A tryptophan, the only aromatic residue in the site, lies beside a mostly helical surface of leucines, alanines and acidic side chains on the putative bacterial ribonuclease VapC43. The binder aimed at this surface is a nanobody, numbered here sequentially along its chain.

Target sequence: MSFGIDVNILLYASDRSSPWHEKASAFLQRCAAGSEVFCIAWVTAQSYLRMATHGSIFAQPLSADEAAGNVEALLALPHCRALWEDEGFWEVYR

Starting nanobody: QVQLQESGGGLVQAGGSLRLSCAASGSISSSDPRGWYRQAPGKQREFVAISGPYLPLYAGSVKGRFTISRDNAKNTVYLQMNSLEPEDTAVYYCNVRRGSLHYWGQGTQVTVSA

The structures and the direction of every change in binding come from computation, and none has been checked by experiment.

In the starting model, the nanobody's CDR1 lies against the target's Asp65, Glu66 and the helix that follows. CDR2 reaches the target's Leu28, Ala32 and Leu74, while CDR3 extends toward Glu91, next to that tryptophan, Trp90. Each mutant is built on the running best and compared with it. Mutations always refer to the nanobody.

## Mutant 1: positions 31, 57 and 59

Ser31Met, Leu57Val and Ala59Asn together decrease predicted affinity sharply. In CDR1, Met31 still rests on the target's Asp65 and Glu66, but lacks serine's hydrogen bond to the Glu66 backbone. In CDR2, the shorter Val57 keeps the target's Ala32 and finds Leu77, yet loses Leu28 and Leu74. Asn59 makes no lasting contact. Either loss could matter, and the starting design remains the running best.

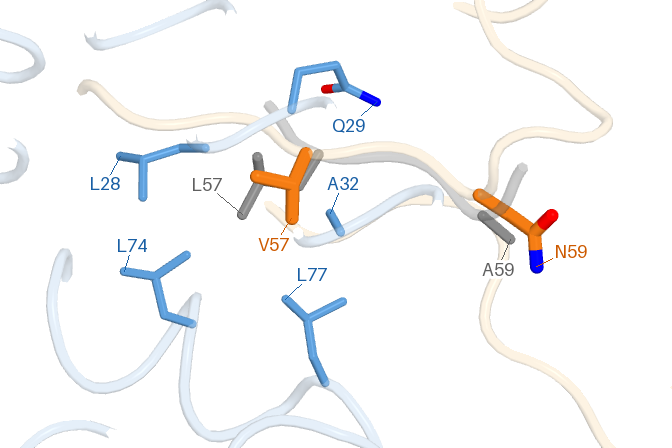
Leu57Val and Ala59Asn near the target's Leu28, Ala32, Leu74 and Leu77, with old side chains gray, new ones orange and target residues blue. Dashes in these pictures mark polar contacts in a single prediction; the text goes by what most predictions agree on, which may be fewer bonds.

## Mutant 2: positions 53, 54 and 97

With Pro53Asn, Tyr54Gln and Arg97His, the predicted effect is positive. In CDR2, Pro53 only packed against the target, whereas Asn53 hydrogen-bonds to the Glu66 backbone and, through its own backbone, to Asn70. Gln54 gives up tyrosine's contacts with the target's Leu62 and Asn70. In CDR3, His97 stays on the target's Ala76 but loses arginine's bond to the Leu75 backbone. The new hydrogen bonds may outweigh these losses, though no mutation is isolated. All three are carried forward.

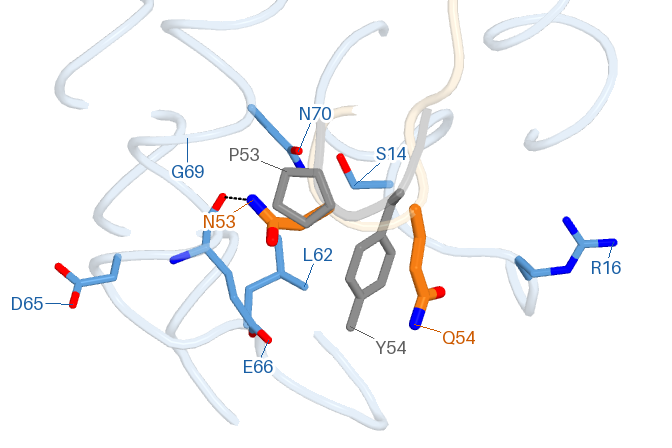
Pro53Asn and Tyr54Gln beside the target's Arg16, Leu62, Glu66 and Asn70.

## Mutant 3: positions 57, 97 and 101

Combining Leu57Phe, His97Arg and Leu101Ile has a strongly negative predicted effect. Phe57 keeps leucine's contacts and adds the target's Ala73, Arg97 regains its bond to the target's Leu75 backbone, and position 101 stays clear of the interface. Elsewhere, the nanobody's Asn53 loses its bond to Glu66, and CDR1 loses some packing. Local gains can evidently accompany losses in other loops. The mutant is dropped.

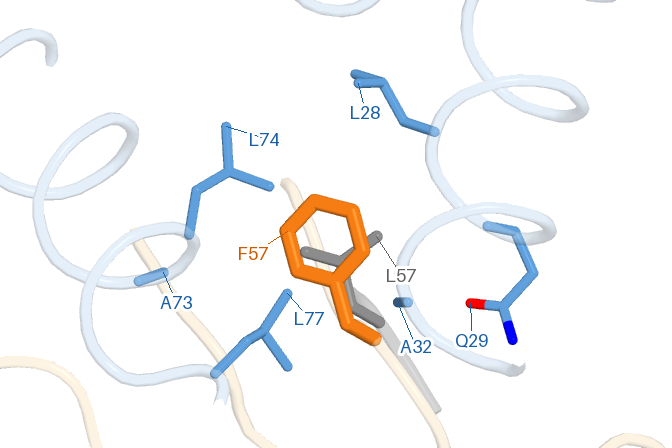
Leu57Phe among the target's Leu28, Ala32, Ala73 and Leu74.

## Mutant 4: position 100

Ser100Arg leaves predicted affinity about the same. This CDR3 serine only grazes the target's Glu91. An arginine might be expected to pair with that acid, but it settles into no steady contact, so the running best keeps serine.

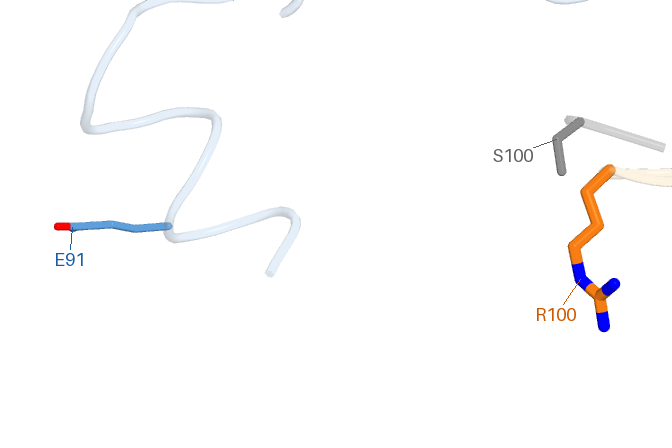
Ser100Arg near the target's Glu91.

## Mutant 5: positions 50, 59 and 99

Ile50Leu, Ala59Val and Gly99Val bring a large decrease in predicted affinity. Leu50 in CDR2 trades the target's Ala73 for Ala76 and Leu77, and Val59 remains peripheral. In CDR3, Val99 packs against the target's Glu91 and Arg94 but forfeits glycine's backbone bond to Glu72. A branched residue may not allow the loop shape that this bond needs. None of the three is kept.

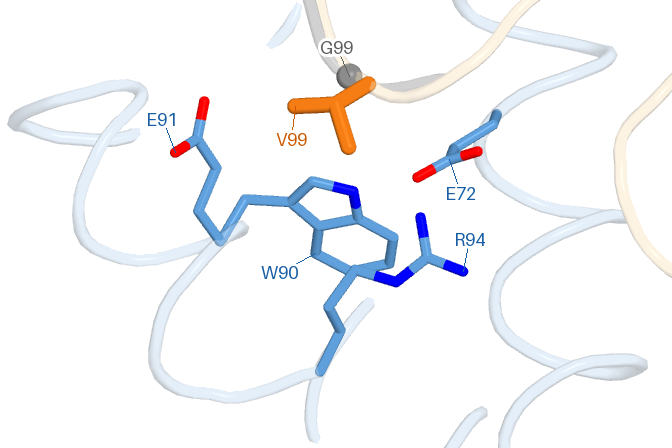
Gly99Val with the target's Glu72, Trp90, Glu91 and Arg94.

## Mutant 6: positions 31, 57 and 99

For Ser31Asn, Leu57Pro and Gly99Arg, the predicted effect is very negative. The complex cannot be modelled reliably, so the new contacts are unknown. The replaced residues held the target at Asp65 and Glu66, at the Leu28 patch and at Glu72, respectively. Disturbing all three loops at once may be too much, and the running best stands.

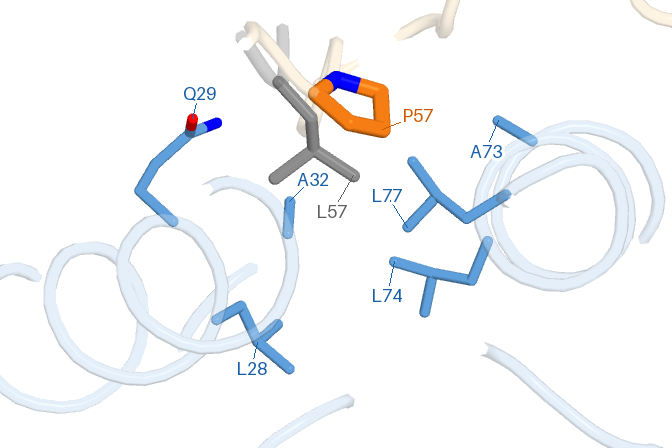
Leu57Pro shown with the target's Leu28, Ala32 and Leu74.

## Mutant 7: positions 50, 53 and 99

Predicted affinity decreases when Ile50Thr, Asn53Ala and Gly99Glu are introduced. The smaller, more polar Thr50 only brushes the target's Ala73 and Leu77. Ala53 retains the backbone bond to the target's Asn70 but has no amide to offer the Glu66 backbone. Glu99 loses glycine's bond to the target's Glu72 and brings a like charge near it. Each is a plausible cause, and the set is discarded.

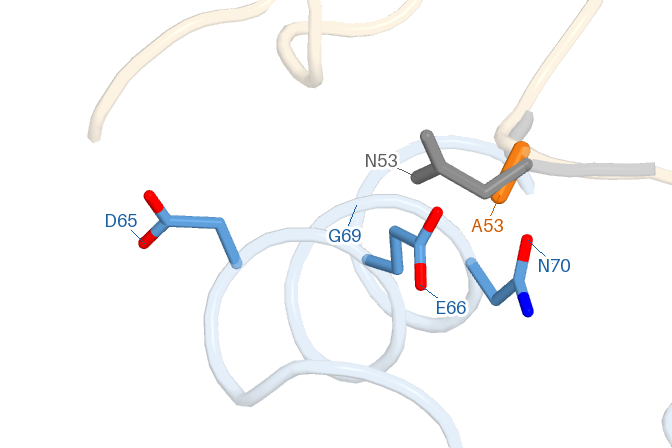
Asn53Ala beside the target's Glu66, Gly69 and Asn70.

## Mutant 8: positions 31, 55 and 97

Ser31Lys, Leu55Ile and His97Gln have a negative predicted effect. Lys31 lies against the target's Asp65 and Glu66 without forming a salt bridge, and Ile55 in CDR2 touches Asn70 as leucine did. Gln97 leaves the target's Ala76 to bond with the Glu72 backbone. These contacts do not clearly explain the decline, and the mutations are not kept.

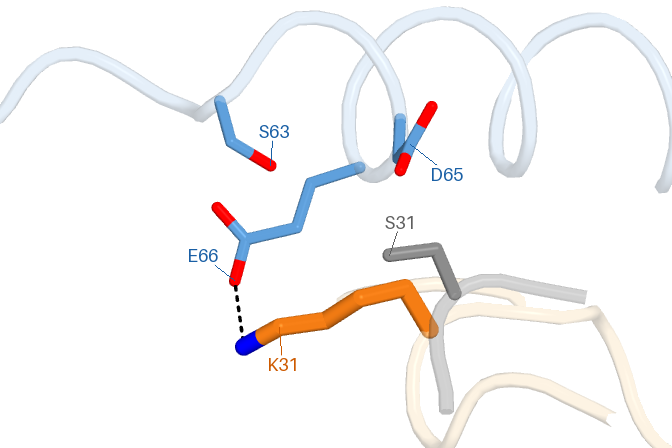
Ser31Lys next to the target's Asp65 and Glu66.

## Mutant 9: position 101

On its own, Leu101Ile is neutral for predicted affinity. Neither isomer makes steady contact with the target from this CDR3 position, which probably explains the indifference. Leucine stays.

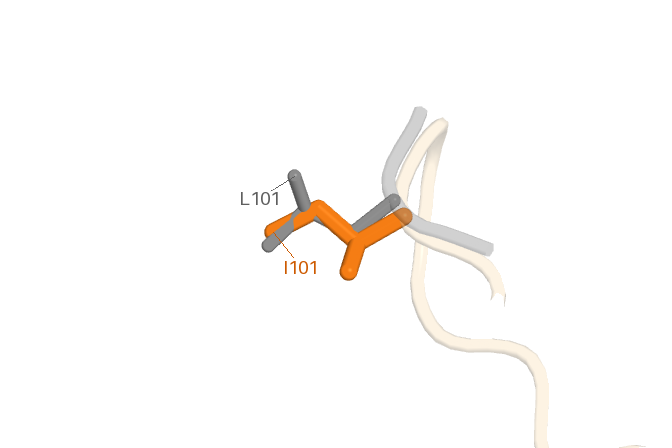
Leu101Ile, with no target residue close enough to be drawn.

## Mutant 10: position 57

Leu57Phe alone makes no appreciable difference to predicted affinity. The ring covers the target's Leu28, Ala32 and Leu74, as leucine does, and also reaches Leu77. This nonpolar patch appears to accept either side chain, and leucine is retained. Since Leu101Ile is also neutral, the decline in mutant 3 points to His97Arg or to the combination.

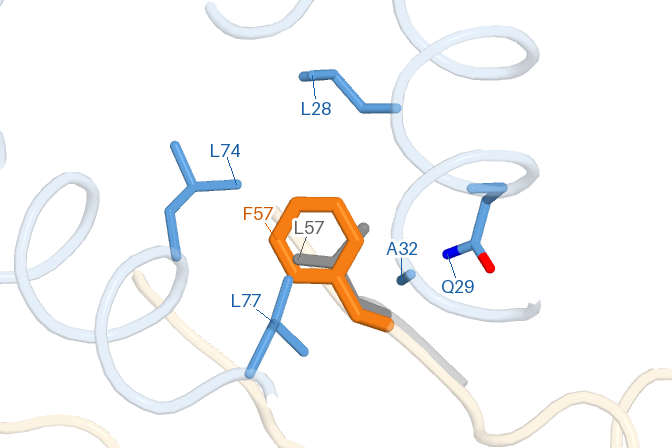
Leu57Phe against the target's Leu28, Ala32, Leu74 and Leu77.

## Mutant 11: position 33

Pro33Phe decreases predicted affinity steeply. This CDR1 proline sits against the target's helix at Gly69, Glu72 and Ala73, while phenylalanine finds no stable contact. The nanobody's Arg34 gains a salt bridge to Glu72, but its Ser31 comes away from Asp65 and Glu66. The ring is probably too bulky for so close an approach, and it is rejected.

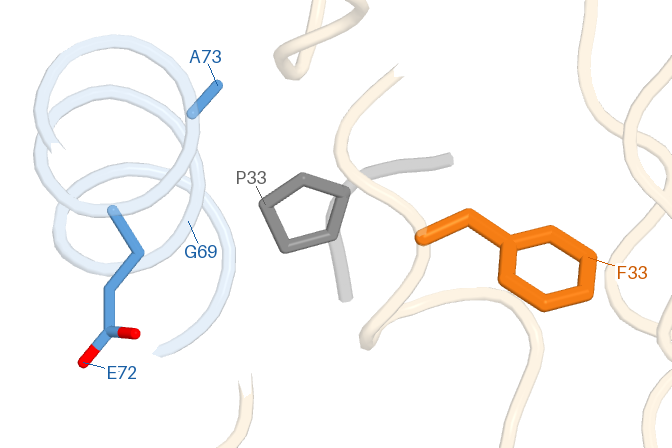
Pro33Phe facing the target's Gly69, Glu72 and Ala73.

## Mutant 12: position 33

The predicted effect of Pro33Ala is positive. Alanine keeps the packing on the target's Glu72 and Ala73 and gives up Gly69. Nearby, the nanobody's Ser30 now rests on Asp65 and Glu66, while its Ser31 exchanges packing on Glu66 for a backbone-to-backbone bond with Asp65. A small residue without proline's constraint seems to let CDR1 settle against the helix. Ala33 joins the running best.

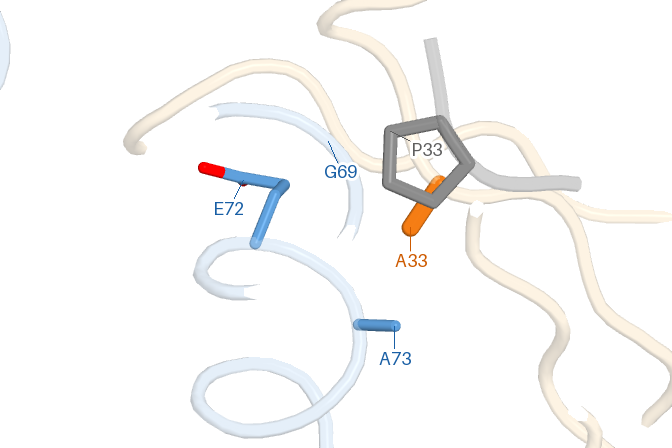
Pro33Ala facing the target's Gly69, Glu72 and Ala73.

## Mutant 13: positions 29, 31 and 57

Ser29Thr, Ser31Ile and Leu57Arg cause a large drop in predicted affinity, and no trustworthy model of the complex emerges. The nanobody's Ser29 was marginal, but its Ser31 bonded to the target's Asp65 and Arg94, and isoleucine has no hydroxyl to continue the side-chain bond to Arg94. Arg57 would put a charge on the target's leucine patch. Either could be responsible, and all three are discarded.

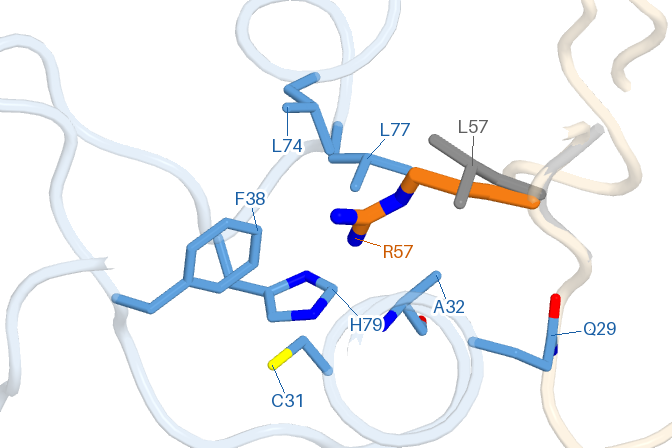
Leu57Arg, laid onto the earlier design's pose, near the target's Ala32, Leu74 and Leu77.

## Mutant 14: position 56

Pro56Tyr increases predicted affinity. Both residues merely skim the target's Gln29, so direct contact does not account for the gain. Instead, the nanobody's Gln54 now packs on the target's Ser14 and Leu62, and framework Tyr37 bonds to the target's Ala76 backbone. Removing proline may let CDR2 seat itself differently. Tyr56 is carried forward.

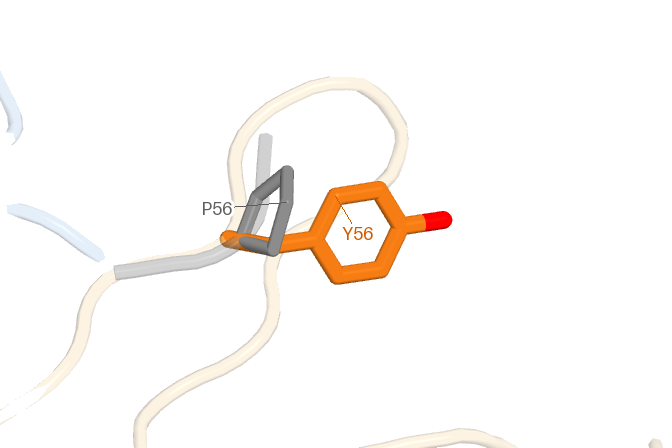
Pro56Tyr, with no target residue near enough to appear.

## Mutant 15: positions 50, 52 and 55

Ile50Val, Gly52Leu and Leu55Phe, all in CDR2, have a strongly negative predicted effect. Val50 loses isoleucine's packing on the target's Ala73, Ala76 and Leu77, while Leu52 moves onto Ala73. Phe55 keeps the target's Ala13 and Leu28 but loses Leu74 and Asn70, including a backbone bond. The nanobody's Ser31 also releases Arg94. Shape seems to matter even among hydrophobic residues, and the running best is unchanged.

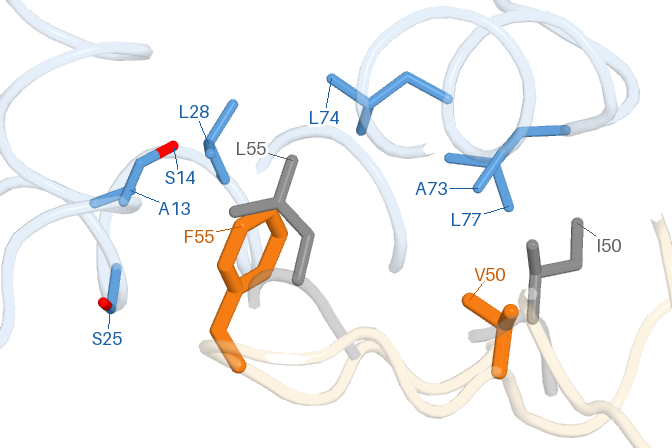
Leu55Phe and Ile50Val with the target's Ala13, Leu28, Ala73, Leu74 and Leu77.

## Mutant 16: position 57

With Leu57Arg alone, predicted affinity decreases greatly. Arginine still touches the target's Leu28 and Ala32, but swaps Leu74 and Leu77 for Gln29, and the nanobody's Leu55 loses Leu28. The charged group probably turns away from the nonpolar patch, leaving it poorly covered. This mutation could by itself account for the decline in mutant 13, and it is rejected.

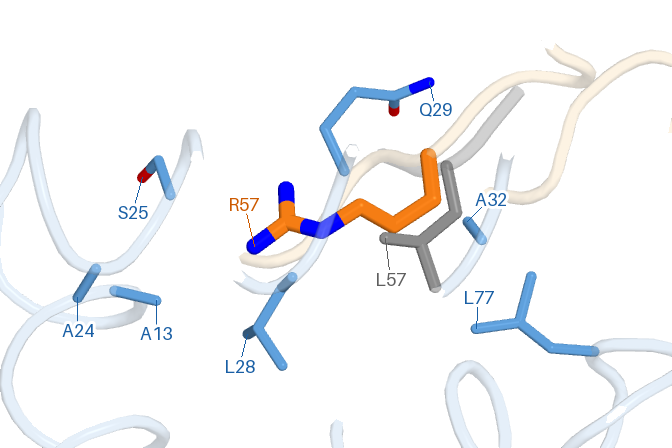
Leu57Arg near the target's Leu28, Gln29, Ala32 and Leu77.

## Mutant 17: position 57

Leu57Phe, now alongside Ala33 and Tyr56, has a roughly neutral predicted effect. The ring adds the target's Ala73 to leucine's contacts. However, the nanobody's Leu55 loses Leu28 and Leu74, and its Tyr37 loses the bond to Ala76. The gain and losses may cancel, and leucine stays.

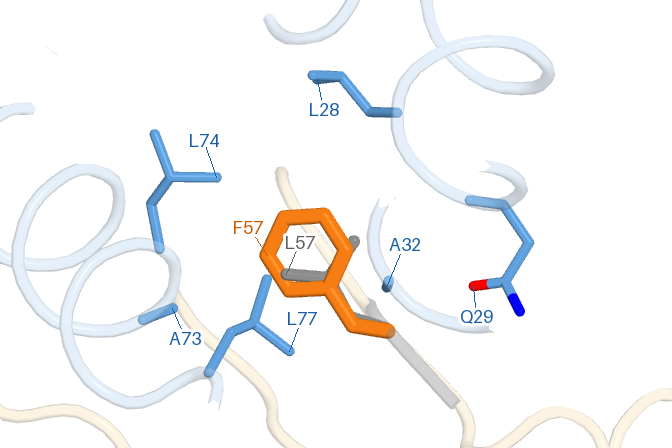
Leu57Phe amid the target's Leu28, Ala32, Ala73, Leu74 and Leu77.

## Mutant 18: positions 32, 51 and 57

After Asp32Glu, Ser51Gln and Leu57Phe, predicted affinity is essentially unchanged. In CDR1, Glu32 loses aspartate's salt bridge to the target's Arg94, which suggests that this bridge is dispensable. Gln51 in CDR2 only grazes the target's Ala73, as serine did, and Phe57 packs as in the previous mutant. None is adopted.

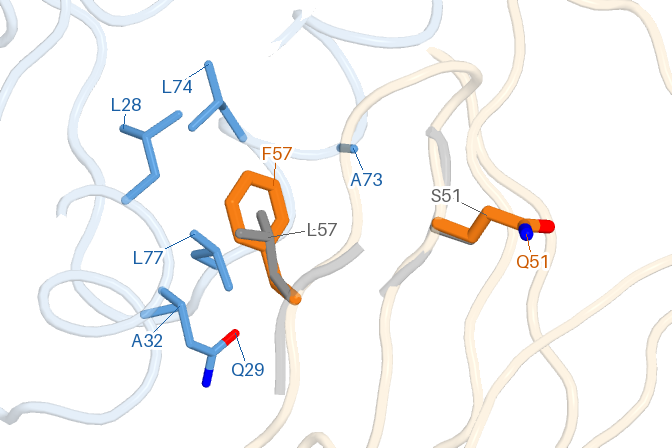
Leu57Phe and Ser51Gln near the target's Leu28, Ala32, Ala73 and Leu77.

## The overall best design

The overall best is mutant 14, carrying Pro33Ala, Pro53Asn, Tyr54Gln, Pro56Tyr and Arg97His. Its predicted affinity is far higher than that of the starting design, and its interface is modelled with confidence.

Final nanobody: QVQLQESGGGLVQAGGSLRLSCAASGSISSSDARGWYRQAPGKQREFVAISGNQLYLYAGSVKGRFTISRDNAKNTVYLQMNSLEPEDTAVYYCNVHRGSLHYWGQGTQVTVSA

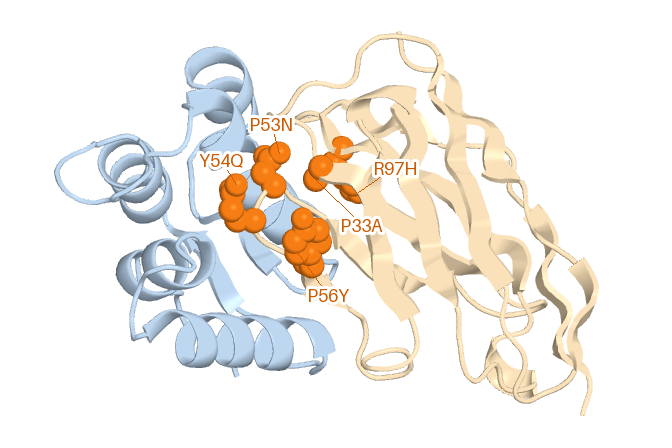
The whole final complex, with the target pale blue, the nanobody pale orange and the side chains that differ from the start as orange spheres.

## What the predictions favor

The predictions favor hydrophobic cover for the target's Leu28, Ala32, Ala73, Leu74 and Leu77, supplied by the nanobody's Phe47, Ile50, Leu55 and Leu57. Position 57 has the clearest requirement: leucine or phenylalanine serves, while arginine is heavily penalized. Ile50 and Leu55 look worth keeping, although they were changed only in combinations.

Against the target's helix, the models prefer a small residue at nanobody position 33, with alanine ahead of proline and phenylalanine far behind. Replacing proline at position 56 with tyrosine is also favored, apparently through its neighbors.

Around this core, the favored design relies on hydrogen bonds: from the nanobody's Ser31 to the target's Asp65 and Arg94, from Asn53 and Gln54 to the target's Glu66 backbone and Asn70, and from the Gly99 backbone to the target's Glu72. Every mutant that replaces Ser31, Asn53, His97 or Gly99 has lower predicted affinity, though always with other mutations present.

The predictions argue against bulk at position 33 and charge on the leucine patch, and they show no reward for simply placing a basic side chain near one of the target's acids.